Target: YecA family protein

Target sequence: MSHAPLSDADYQRLAATLARFRAQGAMSLETLDGFFTALVCGPEPLRPTEALPLILGEAFDDDDAFHTEKQLEQFVSLLMGHWLDIAHTLAAGQPFQPWLDEDDSGAVHGNAWAEGFCTGMELLNDDWAALFDDEAEAQALVPIMALAFEHHPDPEMRPYLDAADPAQREAWLAGLSPSVGAIHRFFAAQRERIAAELAEAEAEDTPPASSRPARAPGKKPRRR

Starting minibinder sequence: MNIKDLSPKGKAEYLKELFKFFREDERKLVKEAKEKAKDPENKFVKFLEKLEDKEVKKIYYGE

Predicted structure:
């Protein structure tokens, strides 16, 4: 696979366009980065075409969202280029770097990224069960889901009842990159196991030529 | 309760319940999004339909 990576200017343009639609419910670039990462690293790499209404919110149905077909084409190309940049990084086995915004004071929070990741998990919801059911591998979800629910309005949904452990929060942020790598490897291995099982099933349904009973008449017919 | 104090089994069970609750909130939105994405009169859908040749697949899907 090869593609030209998006430039810094391309990412600035993508972020600026998403910001124009934020009041209509569009994702921020940080949320989108988490969302696409889940689509890429999950059980089946999912292209975002059926998810455009989630990405754009009400702007998806807004005839005035773009003034020209060229502007619309440029935006969709930026979305797909962003998805491809993530897919290329993970396929190459390179360390993943989440896009995390800084607030006005320069602090990194990461909550929007993690929330986007969880929204992406919902698109293939039942397929993610394999990860949750593997006690050791499910640990990779801890930093992501802790950040996603850190400020949830319902206190029972929060990973801490108090905010007294800033070291744990820093560990969650530092854990995002290795968690993505671990999740991507988990599902890649699952896909390999499924492919091997399918190949074995096909071999069982195809009688070996050397074992065909050219010399052994009266054998029971085999099921196919 | 703090998630750091849970055993690996406890963490996995907690995360599963957290996602189950999150899924219930998101499921309606995801279902509606999938239906909206099928609208043949939507300009993003029309644009994607115009880009059906192999060069478009290469640009958008890495094929």

All structures and changes in binding described here come from computer prediction rather than laboratory measurement.

## Variant 1: L18Y+N42H

What does L18Y+N42H do to the starting binder?

Prediction: The modelled interface deteriorates, so the start remains the running best. In binder helix 1, Y18 keeps leucine's contacts with target F149 and M157, reaches P159 and hydrogen-bonds to the M157 backbone. In the loop between the helices, H42 still lies against target F60 but loses asparagine's hydrogen bond to its backbone. That loss may outweigh tyrosine's gains, though neither substitution is tested alone.

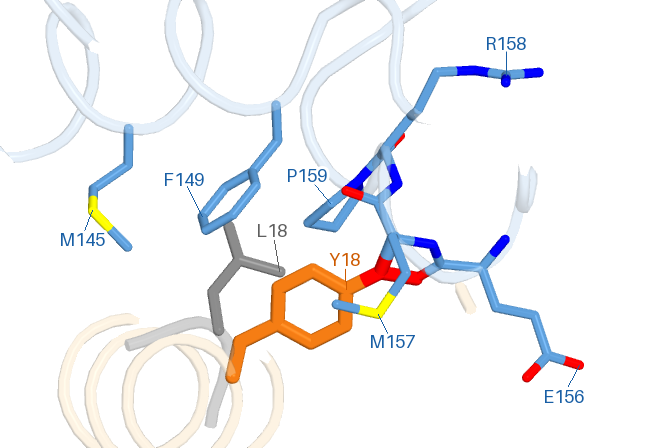
Binder L18Y beside target F149, M157 and P159, with the old side chain gray, the new one orange and target residues blue. The close-ups each come from a single predicted structure, whose polar contacts are dashed; the text goes by what most predictions agree on, which may be fewer bonds.

## Variant 2: K11L+K36M

What if two helix 1 lysines become hydrophobic, in K11L+K36M?

Prediction: Little changes overall, and neither substitution is kept. Binder position 11 moves from target Q139 to V142, while binder L15 loses touch with target L141 and V142. M36 rests on target P53 and F60 as lysine does, but cannot form the salt bridge to D61. A new hydrogen bond from binder N42 to that aspartate may compensate.

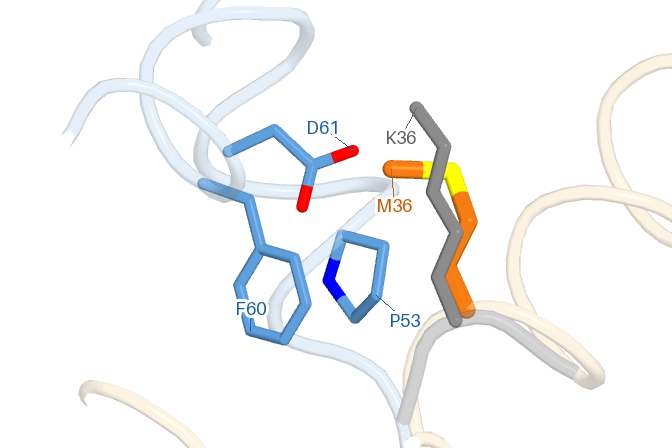
Binder K36M with target P53, F60 and D61.

## Variant 3: K11R+L48M

How does the binder fare with K11R+L48M, one substitution in each helix?

Prediction: The modelled interface improves greatly, making this the running best. R11 adds a hydrogen bond to target Q139, which lysine only touches. In helix 2, M48 retains target T49, L52 and V76 and extends to P48, L79 and M80. Nearby, binder E49 now meets target T49, and binder E52 meets target P48 and M80.

Flexible, unbranched methionine plausibly fits this largely hydrophobic patch better than leucine, but its contribution cannot be separated from arginine's.

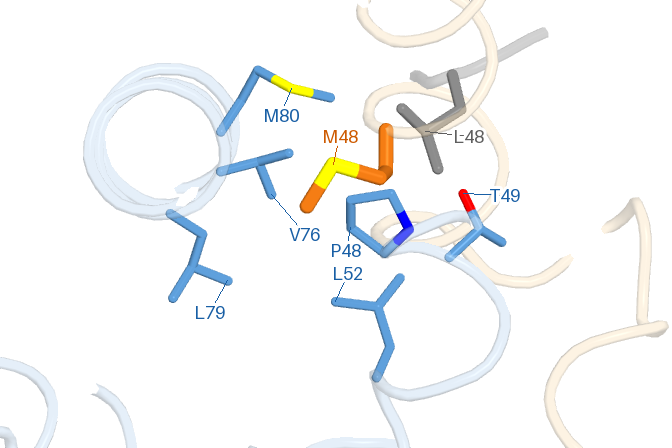
Binder L48M among target P48, L52, V76 and M80, with the old binder overlaid on the new pose.

## Variant 4: F19Y

Does adding a hydroxyl through F19Y matter in helix 1?

Prediction: The substitution is predicted to be harmless, but brings no advantage and is not kept. Tyrosine preserves phenylalanine's contacts with target M121 and F132 and adds W128, while the binder's N-terminal region trades some contacts for others. The ring common to both residues probably does the useful packing.

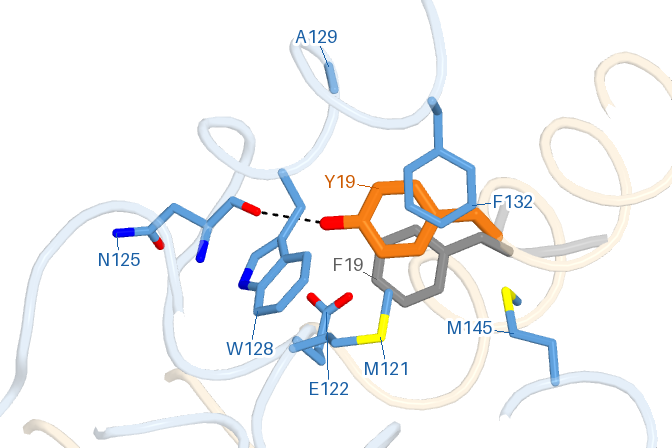
Binder F19Y near target M121, W128 and F132.

## Variant 5: F21L

What happens when F21L removes an aromatic ring from helix 1?

Prediction: The modelled interface holds steady, and the running best keeps F21. Either side chain touches target M157, so leucine seems sufficient for this limited hydrophobic contact. Elsewhere, binder V56 parts from target M80 without evident cost.

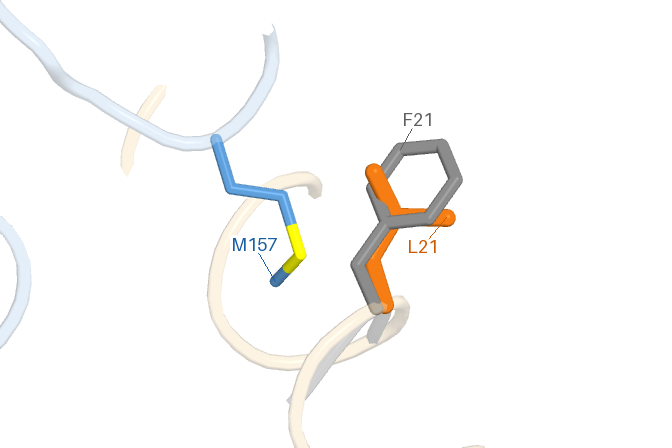
Binder F21L next to target M157.

## Variant 6: F19S+F44V

What follows from replacing a phenylalanine in each helix, with F19S+F44V?

Prediction: This pair is predicted to be harmful and is set aside. S19 still touches target F132 but no longer M121. V44 keeps target L56 and L72 and picks up L52, yet loses the aromatic cluster of F60, F66 and F75. Binder R23 also loses its salt bridge to target E122. The small side chains probably leave hydrophobic surfaces poorly covered, although either site could account for most of the harm.

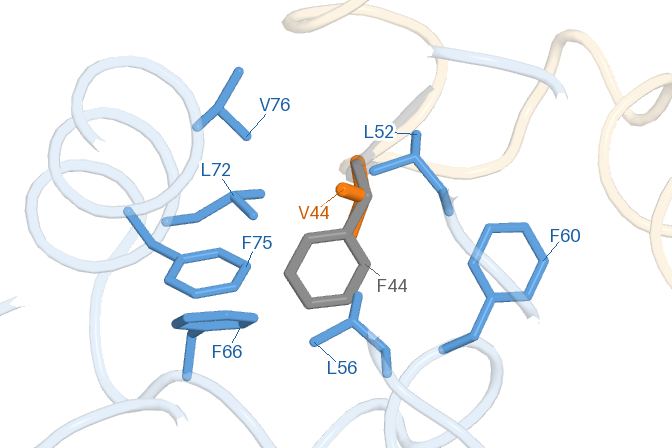
Binder F44V amid target L56, F60, F66, L72 and F75.

## Variant 7: E55W

How does E55W, late in helix 2, affect the design?

Prediction: It improves the modelled interface and joins K11R+L48M in the running best. Glutamate lies against target L84, whereas tryptophan settles on target M80. A large aromatic ring likely suits this nonpolar stretch better than a charged carboxylate does. Contacts also shift farther away, with binder A37 moving from target P53 to T49, so the benefit may not be wholly local.

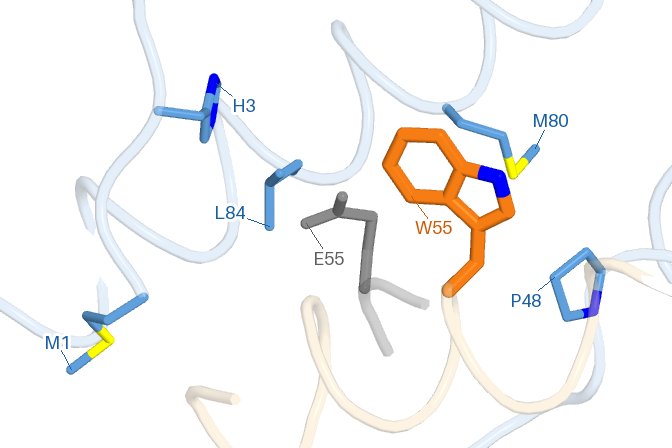
Binder E55W with target P48, M80 and L84.

## Variant 8: R23H

Does helix 1 respond to R23H?

Prediction: The result is about level with the running best, which retains R23. Histidine gives up arginine's contact with target E122 and instead sits against target H152 and P153, hydrogen-bonding to the former. One set of contacts appears to stand in for the other.

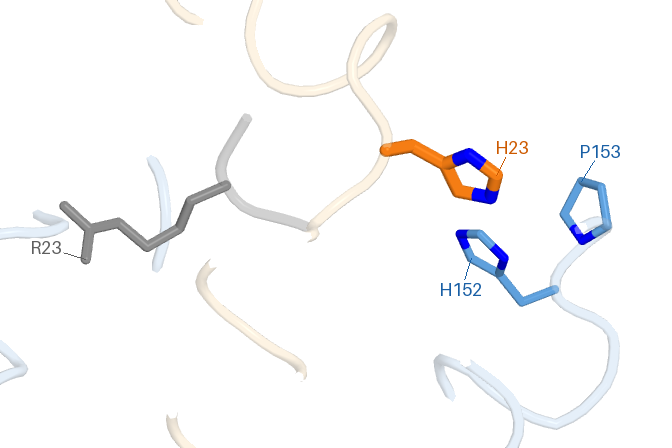
Binder R23H beside target H152 and P153, with the old binder overlaid on the new pose.

## Variant 9: F22G

What comes of F22G, which removes a helix 1 side chain entirely?

Prediction: The substitution is predicted to be helpful and is carried forward in the running best. Phenylalanine's contact with target F149 disappears, and the G22 backbone hydrogen-bonds to target H152. Binder M48 also gains contact with target L52.

Glycine usually destabilizes helices, but here removing the ring may let the backbone approach the target more closely. With no other replacement tried, it is unclear whether another small residue would do as well.

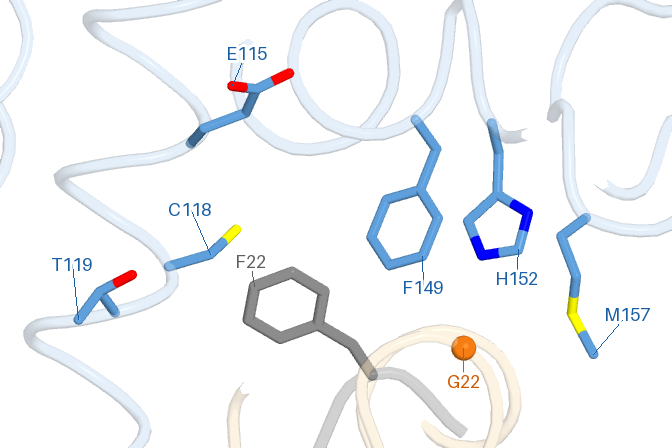
Binder F22G near target C118, T119, F149 and H152.

## Variant 10: A37L

What does extra bulk from A37L do at the end of helix 1?

Prediction: It makes no appreciable difference, and alanine stays. Leucine keeps the contact with target T49 and also reaches E50, P53 and F60. Meanwhile, binder K34 loses its packing and hydrogen bond with target L123, and binder K36 leaves target P53. The neighbours' losses may cancel the local gains.

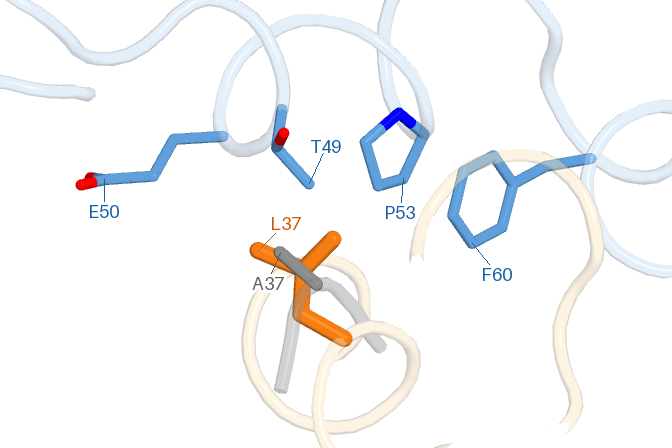
Binder A37L with target T49, E50, P53 and F60.

## Variant 11: L15W+V30Y

How does L15W+V30Y, adding two aromatic residues to helix 1, turn out?

Prediction: The modelled interface deteriorates sharply, and the running best stands. L15 sits against target F132, L141 and M145; tryptophan keeps only M145 of these and shifts toward V142, A146 and P159. V30 spans target L54, E122 and L123, whereas tyrosine touches just L123. Binder K34 also loses its hydrogen bond to that leucine's backbone. The rings may be too large for these sites, though the damage cannot be assigned to either alone.

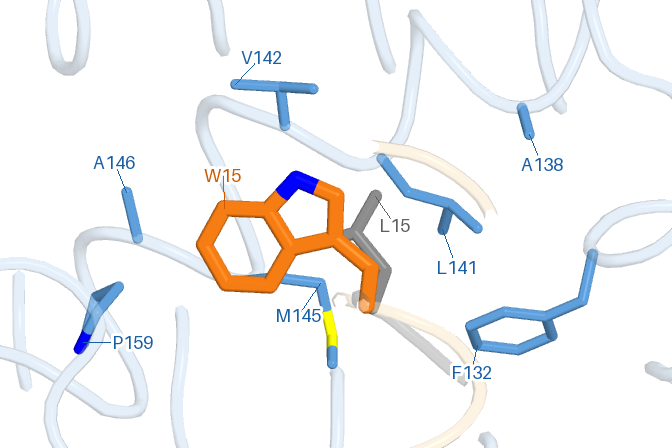
Binder L15W among target F132, L141, V142, M145 and P159.

## Variant 12: V45N

Is helix 2 sensitive to the polar substitution V45N?

Prediction: The effect is neutral, and the variant is not adopted. Valine rests against target T49, while asparagine only grazes T49 and F60. This position seems to contribute little, so weakening its contact costs little.

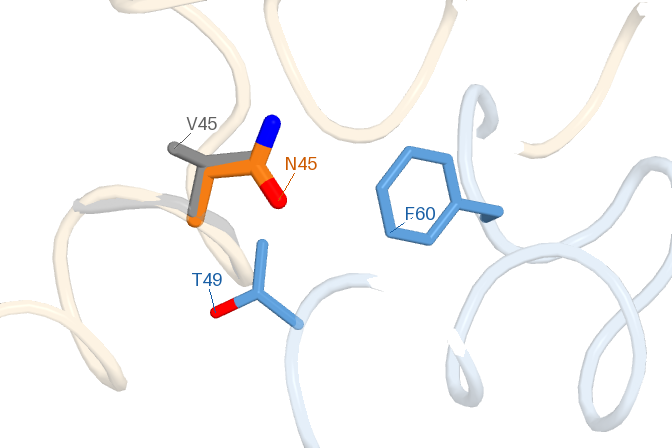
Binder V45N beside target T49 and F60.

## Variant 13: F47K

What if F47K trades a helix 2 ring for a positive charge?

Prediction: The exchange is predicted to be harmless but no better, so F47 remains. Phenylalanine covers target L72, E73 and V76. Lysine loses V76, keeps the others and forms salt bridges with target E69 and E73. Hydrophobic and acidic surfaces meet here, which may explain why either chemistry serves.

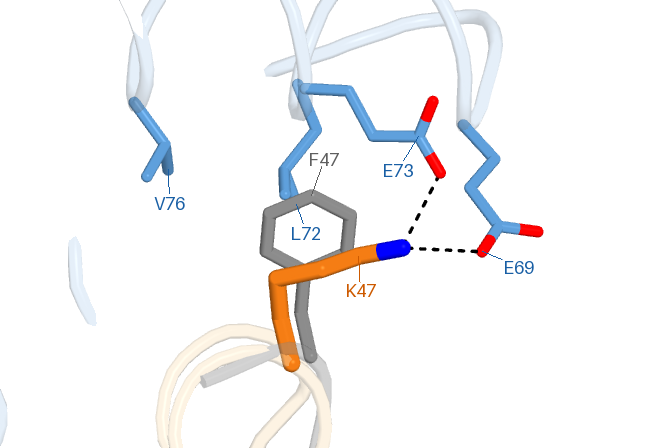
Binder F47K with target E69, L72, E73 and V76.

## Variant 14: R27Q

What is the effect of removing a helix 1 charge with R27Q?

Prediction: The modelled interface is about as good as before, and the running best keeps arginine. Glutamine stays against target E122 without the salt bridge, and binder K4 loses contact with target Y160. The charge pair at position 27 therefore looks dispensable.

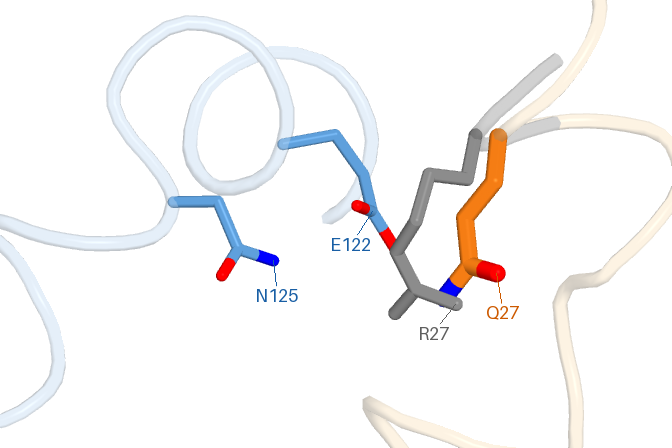
Binder R27Q near target E122 and N125.

## Variant 15: N42W

How does the connecting loop take N42W?

Prediction: The substitution is predicted to be harmful and is dropped. Tryptophan lies against target F60 and D61 but lacks asparagine's hydrogen bond to the F60 backbone. Histidine loses the same bond in variant 1, which also fares worse. Together they suggest that the small amide anchors the loop in a way these rings do not.

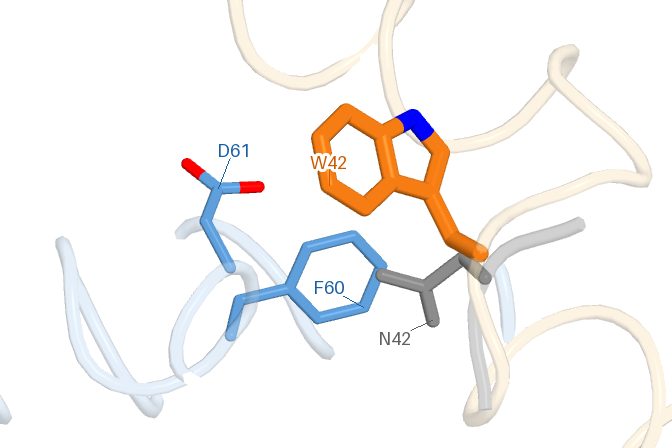
Binder N42W beside target F60 and D61.

## The overall best

The best design carries K11R+F22G+L48M+E55W. Its interface is predicted with confidence and is greatly improved over that of the start.

Final sequence: MNIKDLSPKGRAEYLKELFKFGREDERKLVKEAKEKAKDPENKFVKFMEKLEDKWVKKIYYGE

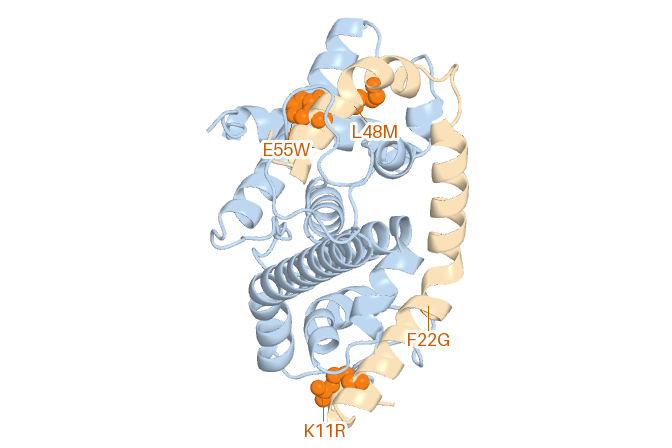
The whole final complex, with the target pale blue, the binder pale orange and side chains that differ from the start as orange spheres.

## What does this target want from a binder?

Along binder helix 1, the predictions favor hydrophobic side chains of fitting size: L15 and an aromatic residue at 19 against the surface around target F132 and M145, and compact V30 against target L54 and L123. Evidence for their importance comes from paired substitutions. Glycine is preferred to phenylalanine at 22, near target H152, and the loop does best with N42 bonded to the backbone of target F60.

In helix 2, they favor F44 in the target's aromatic cluster and W55 on target M80. Binder M48, by target P48, L52 and V76, and binder R11, bonded to target Q139, together give the largest predicted gain.

Binder positions 21, 23, 27, 37, 45 and 47 tolerate the replacements tried, and extra contacts or salt bridges there bring no clear benefit. The predictions argue against putting a ring at 42, shrinking 19 and 44 together, or placing large aromatics at both 15 and 30.